Our target is a phage tail assembly protein from Shinella, or possibly one domain of it. The site is mostly helical, with exposed hydrophobic side chains, several acidic ones, and a pair of strands joined by a turn at one end.

Here is the target: MATETIAFSRKVEYGDQTFTAITLREMEAGDYFDAAALVRENASRAELEAQVAAICADVPFALIRKLRPADIVKVSRWYDRQWEGEKSEGDGDDVEDPSTAGAAGQPS

And here is our starting design, a 72-residue minibinder: SRFSLDDMSDEELERLEARAARIQERQIRLMREFHGGGDSPEFREEVREKRERLEYFRRRVRRIKLERALAQ

Backbone model:
């Protein structure tokens, strides 16, 4: 199962902890449905993407909300890549090199 | 709008509700861990907001199932 690590442009403080990165497992269709059930009724696309990312990274949604805009863009691009593999992998010249799956479970 | 609960069966809605509830409880456990296990007002408010969002979803599911039962 492929994973990708997004390193933050700045340290993020959440609770008593400081975070410098998150590691996202490959998205499944169910993650989208689960995220849609958990966001508010009129959630933006960005909010939905953040909830999917929280599920795939196994972190609180509130942590993702604390990321800087530049890092939210990275999450949004990760999200878009989850759908691109479904459409036309062979036709894309953009050879995505997802983060190596360093462990079978969630990387640390 | 792309995702419509009206297109899901009662069984699919129930499974989604159960899974969403499990994900929320996992996220609440992580929030508690990251707050040092403490019970701060900020932590309590975050948990309350998350639980209200799921309760809102549950009310939507109940409404859909009731409407279907009444239409039969």
């Amino acid at each position: 199962m492929a994973t990708e690590t997004i390193a933050f442009s700045r340290k993020v403080e959440y609770g008593d902890q400081t975070f410098t990165a998150i590691t996202l497992r490959e998205m499944e269709a169910g993650d989208y449905f689960d995220a849609a059930a958990l966001v508010r009724e009129n959630a933006s696309r960005a909010e939905l993407e953040a909830q999917v990312a929280a599920i795939c990274a196994d972190v609180p949604f509130a942590l993702i909300r604390k990321l800087r805009p530049a890092d939210i863009v990275k999450v949004s691009r990760w999200y878009d890549r989850q759908w691109e593999g479904e459409k036309s992998e062979g036709d894309g010249d953009d050879v995505e090199d997802p983060s190596t799956a360093g462990a079978a479970g969630q990387p640390s | 709008s792309r995702f419509s609960l009206d297109d899901m069966s009662d069984e699919e809605l129930e499974r989604l509700e159960a899974r969403a509830a499990r994900i929320q409880e996992r996220q609440i456990r992580l929030m508690r861990e990251f707050h040092g296990g403490g019970d701060s007002p900020e932590f309590r408010e975050e948990v309350r907001e998350k639980r209200e969002r799921l309760e809102y979803f549950r009310r939507r599911v109940r409404r859909i199932k009731l409407e279907r039962a009444l239409a039969q």

The binder's first helix lies across the site, running from the target's Phe33, past Leu38 and Pro60, to Tyr14, with its second helix alongside. Each trial alters the best design so far, which we call the parent. Plausible as they may seem, all the structures and binding effects here are computed, not measured.

## Trial 1: Positions 23, 31 and 34

We begin with Ile23→Leu/Met31→Ala/Phe34→Arg, and the predicted effect is strongly negative. In the parent, Ile23 rests on the target's Asp34, Leu38 and Ile55, Met31 on its Pro60, and Phe34 among its Tyr14, Gln17, Phe19 and Pro60. The variant cannot be placed reliably, so lost hydrophobic packing is only a possible explanation.

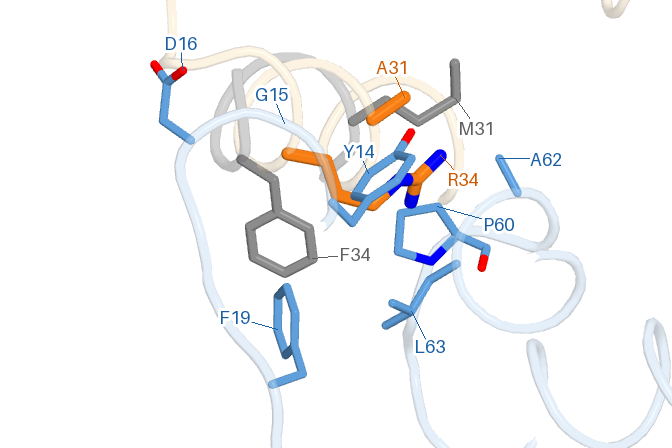
Phe34→Arg/Met31→Ala, overlaid on the parent's pose near target Tyr14, Phe19 and Pro60, with old side chains gray, new ones orange and target residues blue. Only one of the repeated predictions is pictured each time, with dashes for its possible hydrogen bonds; the description keeps to bonds found in a majority of the models.

## Trial 2: Position 53

With Arg53→Leu, in the second helix, the modelled interaction gets stronger. The arginine only grazes the target's Leu38 and Phe61, whereas leucine settles against its Leu38 and Val39. A nonpolar side chain apparently suits this greasy patch, even though binder Tyr56 loses its hydrogen bond to target Glu41. This becomes our parent.

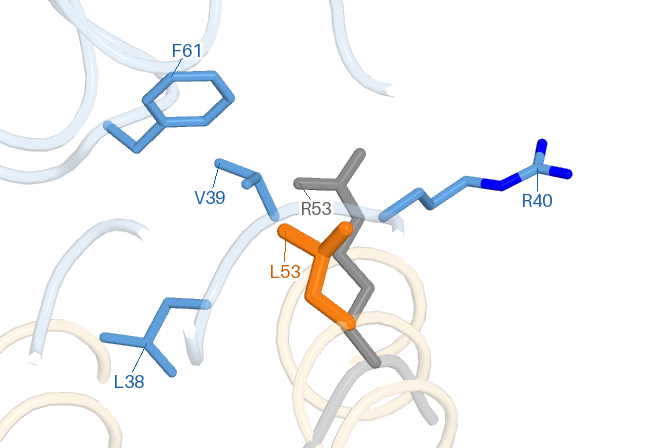
Arg53→Leu beside target Leu38, Val39 and Phe61.

## Trial 3: Positions 34, 56 and 57

Phe34→Leu/Tyr56→Leu/Phe57→Ala is expected to give a weaker binder. Leucine 34 keeps the phenylalanine's partners, but in the second helix, position 56 lets go of target Arg40 and position 57 hardly reaches target Ala37. Removing aromatic bulk probably buries less surface, though we cannot say which ring matters most.

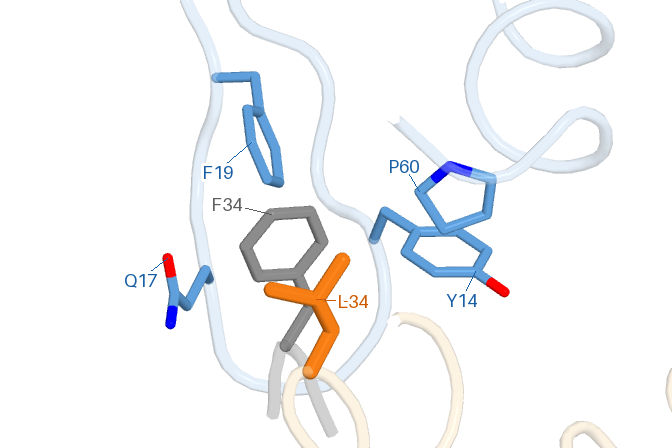
Phe34→Leu among target Tyr14, Gln17, Phe19 and Pro60.

## Trial 4: Positions 3, 26 and 36

For Phe3→Tyr/Arg26→Met/Gly36→Glu, the modelled interaction gets much weaker. Tyrosine, in the binder's opening loop, holds target Phe33 but loses Tyr32. Methionine gives up the salt bridge to target Asp58. Glutamate keeps the backbone hydrogen bond to target Asp16 but brings a like charge next to it. Both charge changes look ill suited to an acidic surface.

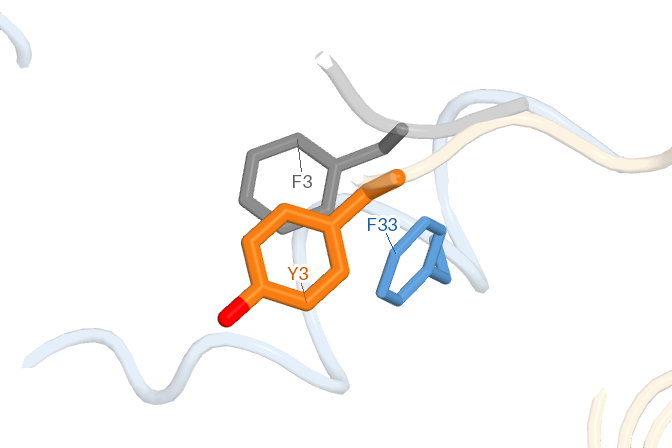
Phe3→Tyr beside target Phe33, with the parent overlaid on the new pose.

## Trial 5: Positions 16, 20 and 60

Next comes Leu16→Arg/Ala20→Gln/Arg60→Glu, with a large negative predicted effect. Positions 16 and 20 trade packing on the target's Phe33, Asp34 and Leu38 for hydrogen bonds to its backbone, and position 60 leaves target Glu41. The whole binder shifts, and its Gln27 loses a hydrogen bond to target Gln51. Perhaps glutamine is too bulky for the alanine's place.

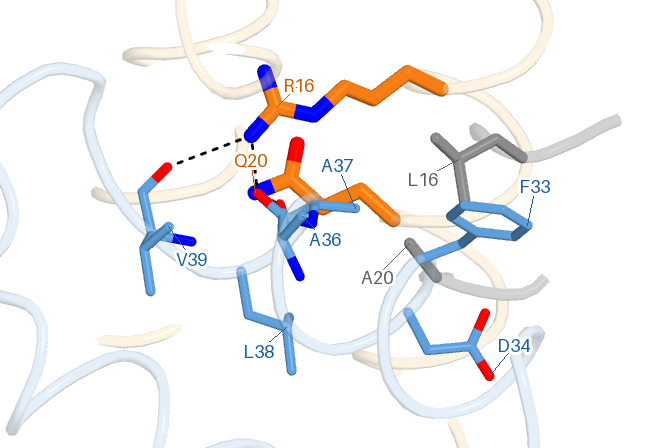
Leu16→Arg/Ala20→Gln near target Phe33, Ala36, Ala37 and Leu38.

## Trial 6: Positions 34, 68 and 71

After Phe34→Arg/Arg68→Asn/Ala71→Asn, we expect a far weaker binder. Positions 68 and 71 make no lasting contact before or after, so suspicion falls on 34. Arginine preserves the backbone hydrogen bond to target Asp16 but loses target Gln17 and Pro60, suggesting that a flexible, charged chain replaces the ring poorly.

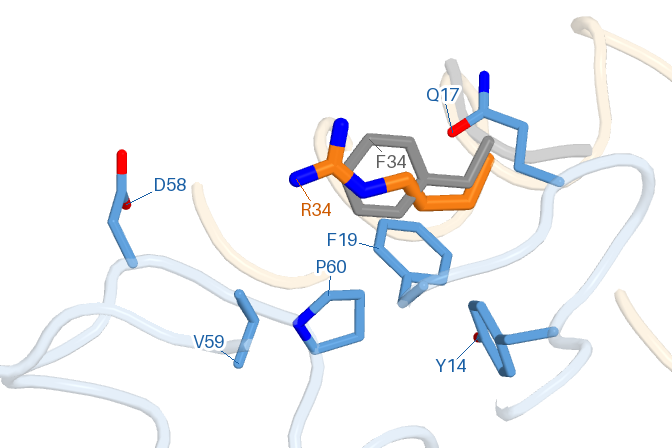
Phe34→Arg among target Tyr14, Gln17, Phe19 and Pro60.

## Trial 7: Positions 3, 23 and 56

The predicted effect of Phe3→Met/Ile23→Val/Tyr56→Phe is about neutral, so the parent stays. Valine keeps all the isoleucine's partners, methionine exchanges target Tyr32 for Ala36, and position 56 releases target Arg40. Binder Leu54 also picks up target Leu38. These changes may be harmless, or they may cancel.

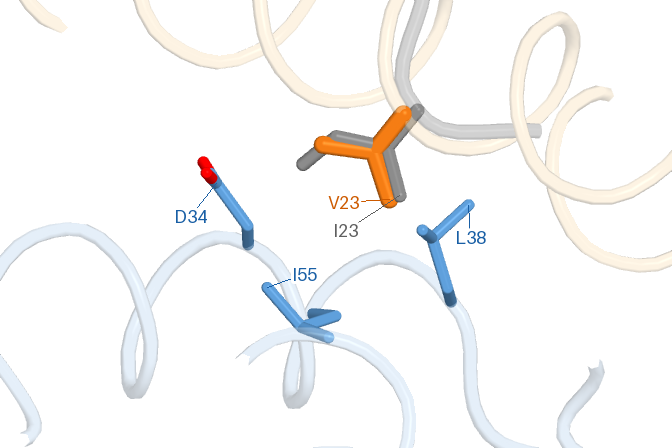
Ile23→Val against target Asp34, Leu38 and Ile55.

## Trial 8: Position 35

His35→Leu makes the modelled interaction weaker. At the end of the first helix, histidine lies against the target's Tyr14 and Gly15, while leucine reaches only Tyr14. A flat, polar ring may fit this turn better.

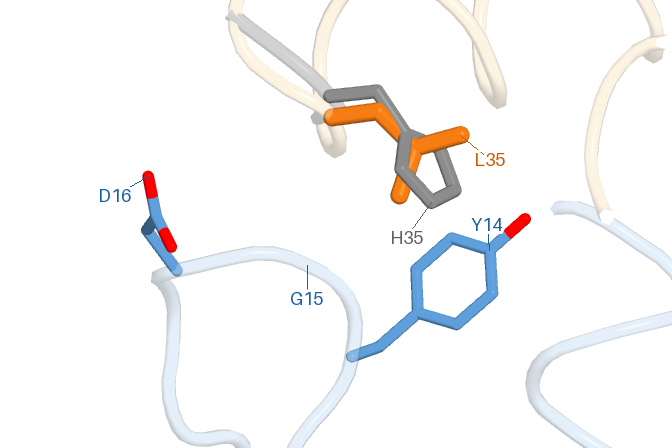
His35→Leu beside target Tyr14, Gly15 and Asp16.

## Trial 9: Position 27

Now take Gln27→Gly: the predicted effect is sharply negative. The hydrogen bond to target Gln51 disappears, and glycine merely brushes target Pro60. Glycine may also loosen the helix, so both contact and shape could suffer.

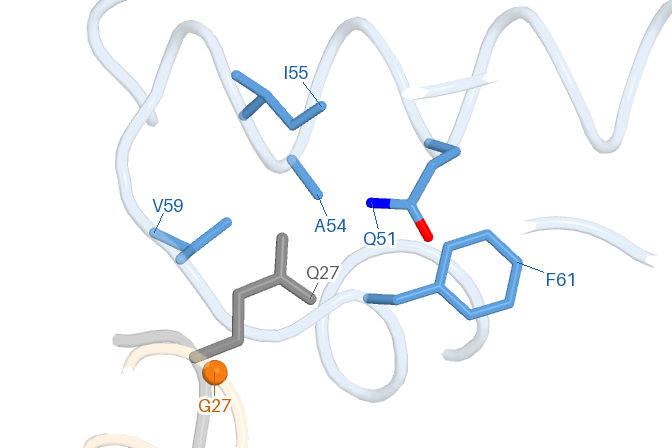
Gln27→Gly near target Gln51, Val59 and Phe61.

## Trial 10: Positions 3, 30 and 46

The Phe3→Glu/Leu30→Ile/Glu46→Trp variant is expected to be a much weaker binder. In the parent, Phe3 meets the target's Tyr32 and Phe33, Leu30 covers its Asp58, Val59 and Pro60, and Glu46 hydrogen-bonds to its Tyr14. With no dependable pose for the variant, the contacts cannot tell us which change is responsible.

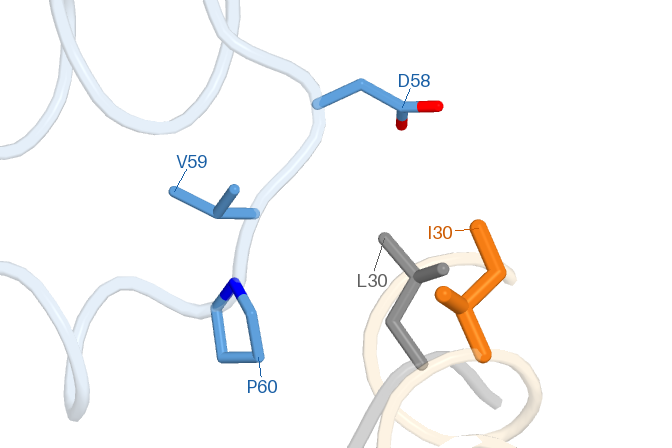
Leu30→Ile, overlaid on the parent's pose near target Asp58, Val59 and Pro60.

## Trial 11: Positions 3, 30 and 63

Phe3→Val/Leu30→His/Arg63→Lys has a negative predicted effect. Histidine hydrogen-bonds to target Asp58 but no longer covers Val59. Valine loses the target's aromatic pair, and lysine drops a salt bridge to target Glu41. The new polar contacts seemingly fail to repay those losses.

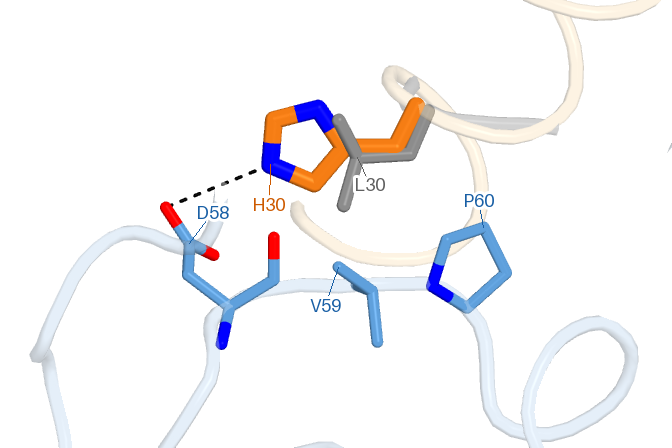
Leu30→His near target Asp58, Val59 and Pro60, with the parent overlaid on the new pose.

## Trial 12: Positions 3, 34 and 56

With Phe3→Pro/Phe34→Glu/Tyr56→Gly, the modelled interaction gets weaker. Proline retains the contacts at position 3, but glutamate loses target Pro60 and glycine loses target Arg40. A charge in a largely nonpolar pocket and a glycine within a helix are both plausible costs.

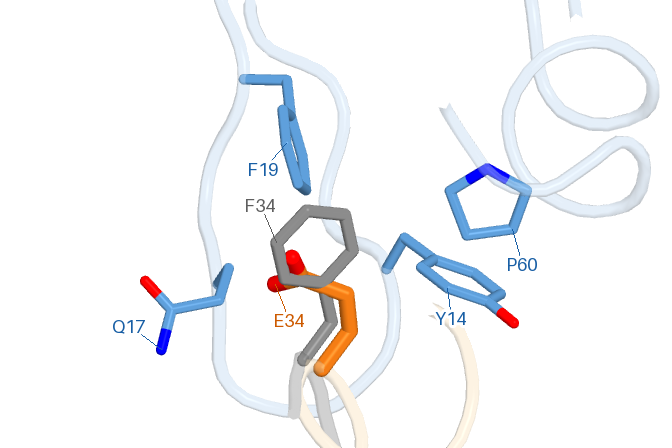
Phe34→Glu among target Tyr14, Gln17, Phe19 and Pro60.

## Trial 13: Position 27

From Gln27→Arg we expect a far weaker binder. The parent's glutamine hydrogen-bonds to target Gln51, while the variant yields no trustworthy pose. Taken with the glycine result, this suggests a spot that needs a polar side chain of about glutamine's size.

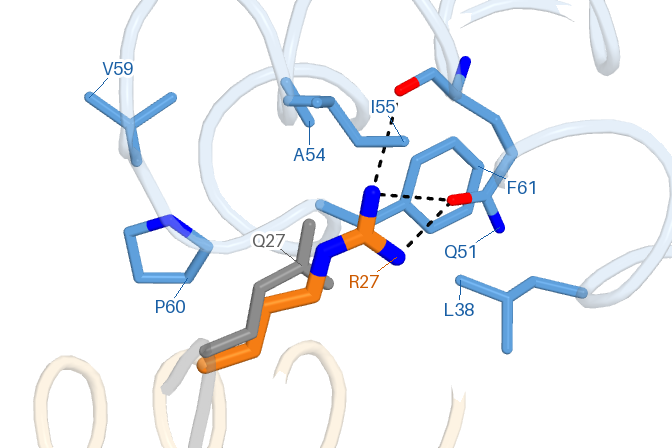
Gln27→Arg near target Gln51, Ile55 and Pro60.

## Trial 14: Positions 23, 47 and 66

For Ile23→Val/Val47→Ala/Leu66→Arg, the predicted effect is positive, and we carry all three forward. Valine still sits on the target's Asp34, Leu38 and Ile55, and the other two positions have no lasting target contact. Binder His35 gains a hydrogen bond to target Tyr14, while binder Leu16 leaves target Asp34. The same valine appears in a neutral trial, and the contacts do not clearly explain this gain.

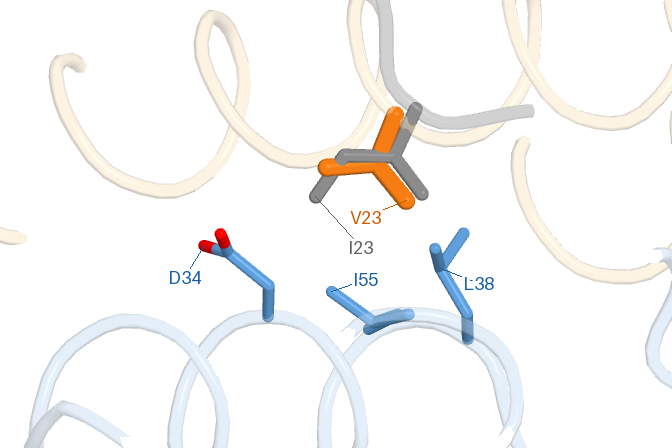
Ile23→Val against target Asp34, Leu38 and Ile55.

## Trial 15: Positions 3, 16 and 31

Phe3→Leu/Leu16→Arg/Met31→Ile makes the modelled interaction stronger and gives us a new parent. Positions 3 and 16 now touch only target Phe33, and binder His35 loses its new hydrogen bond. Isoleucine stays on target Pro60, where binder Gln27 joins it, so a snugger fit around that proline may be the reason. Arg16 also features in trial 5, which warns us against blaming one member of a group.

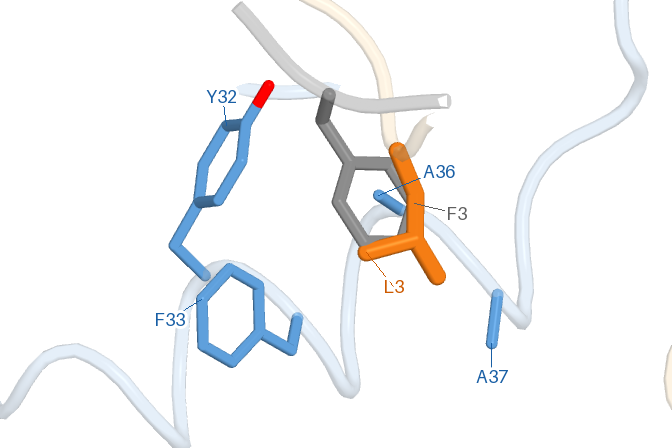
Phe3→Leu near target Tyr32, Phe33 and Ala36.

## Trial 16: Positions 26, 27 and 63

The predicted effect of Arg26→Gln/Gln27→Ser/Arg63→Lys is strongly negative. At position 26, the salt bridge to target Asp58 becomes a hydrogen bond. The parent's Gln27 by now hydrogen-bonds to the backbone of target Val59 and Phe61, which serine seems too short to reach. Position 63 has no steady contact either way, but binder Arg60 loses its salt bridge to target Glu41.

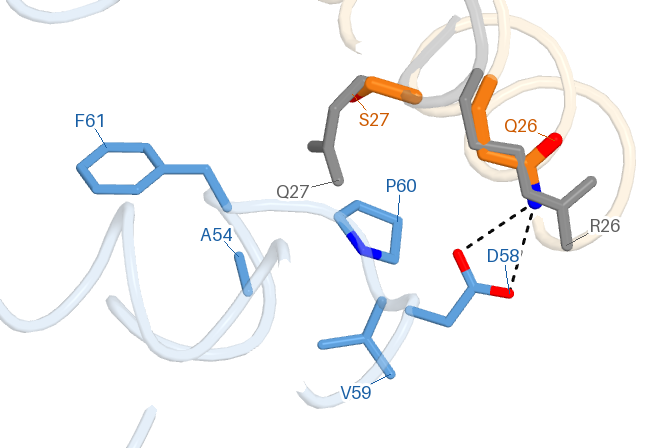
Gln27→Ser/Arg26→Gln near target Asp58, Val59, Pro60 and Phe61.

The best design overall comes from trial 15 and is expected to be a much stronger binder than the start. It carries Phe3→Leu/Leu16→Arg/Ile23→Val/Met31→Ile/Val47→Ala/Arg53→Leu/Leu66→Arg.

Here is its sequence: SRLSLDDMSDEELERREARAARVQERQIRLIREFHGGGDSPEFREEAREKRELLEYFRRRVRRIKRERALAQ

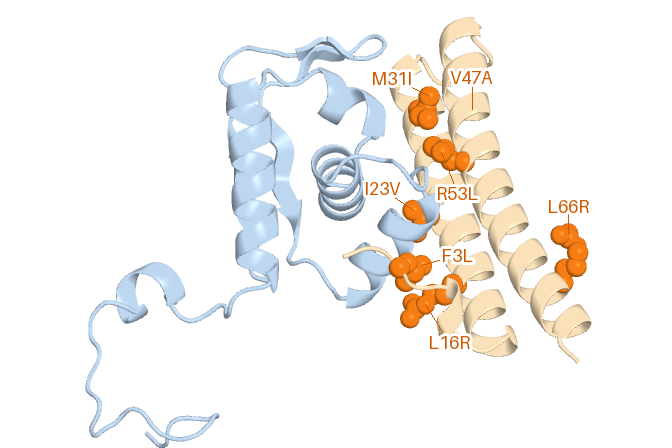
The final complex, with the target pale blue, the binder pale orange and side chains changed from the start as orange spheres.

So what does this target want? The predictions favor a helix anchored around its Pro60 loop. The clearest case is binder Gln27, where every replacement tried fares far worse. Nearby, they favor Arg26 to pair with target Asp58, aliphatic side chains at 30 and 31 to cover target Pro60, and the rings of Phe34 and His35 against target Tyr14.

Around target Leu38, they favor nonpolar binder residues: alanine at 20, valine or isoleucine at 23, and leucine at 53, although neighboring Leu54 makes that contact in the final model. The second helix adds Glu46 on target Tyr14, Phe57 on target Ala37, and Tyr56 and Arg60 on target Glu41. Binder positions 3 and 16 look more forgiving.

Although much of the evidence comes from grouped substitutions, the predictions argue against charge at binder position 34, acids facing target Asp16 or Glu41, and giving up the salt bridge to target Asp58.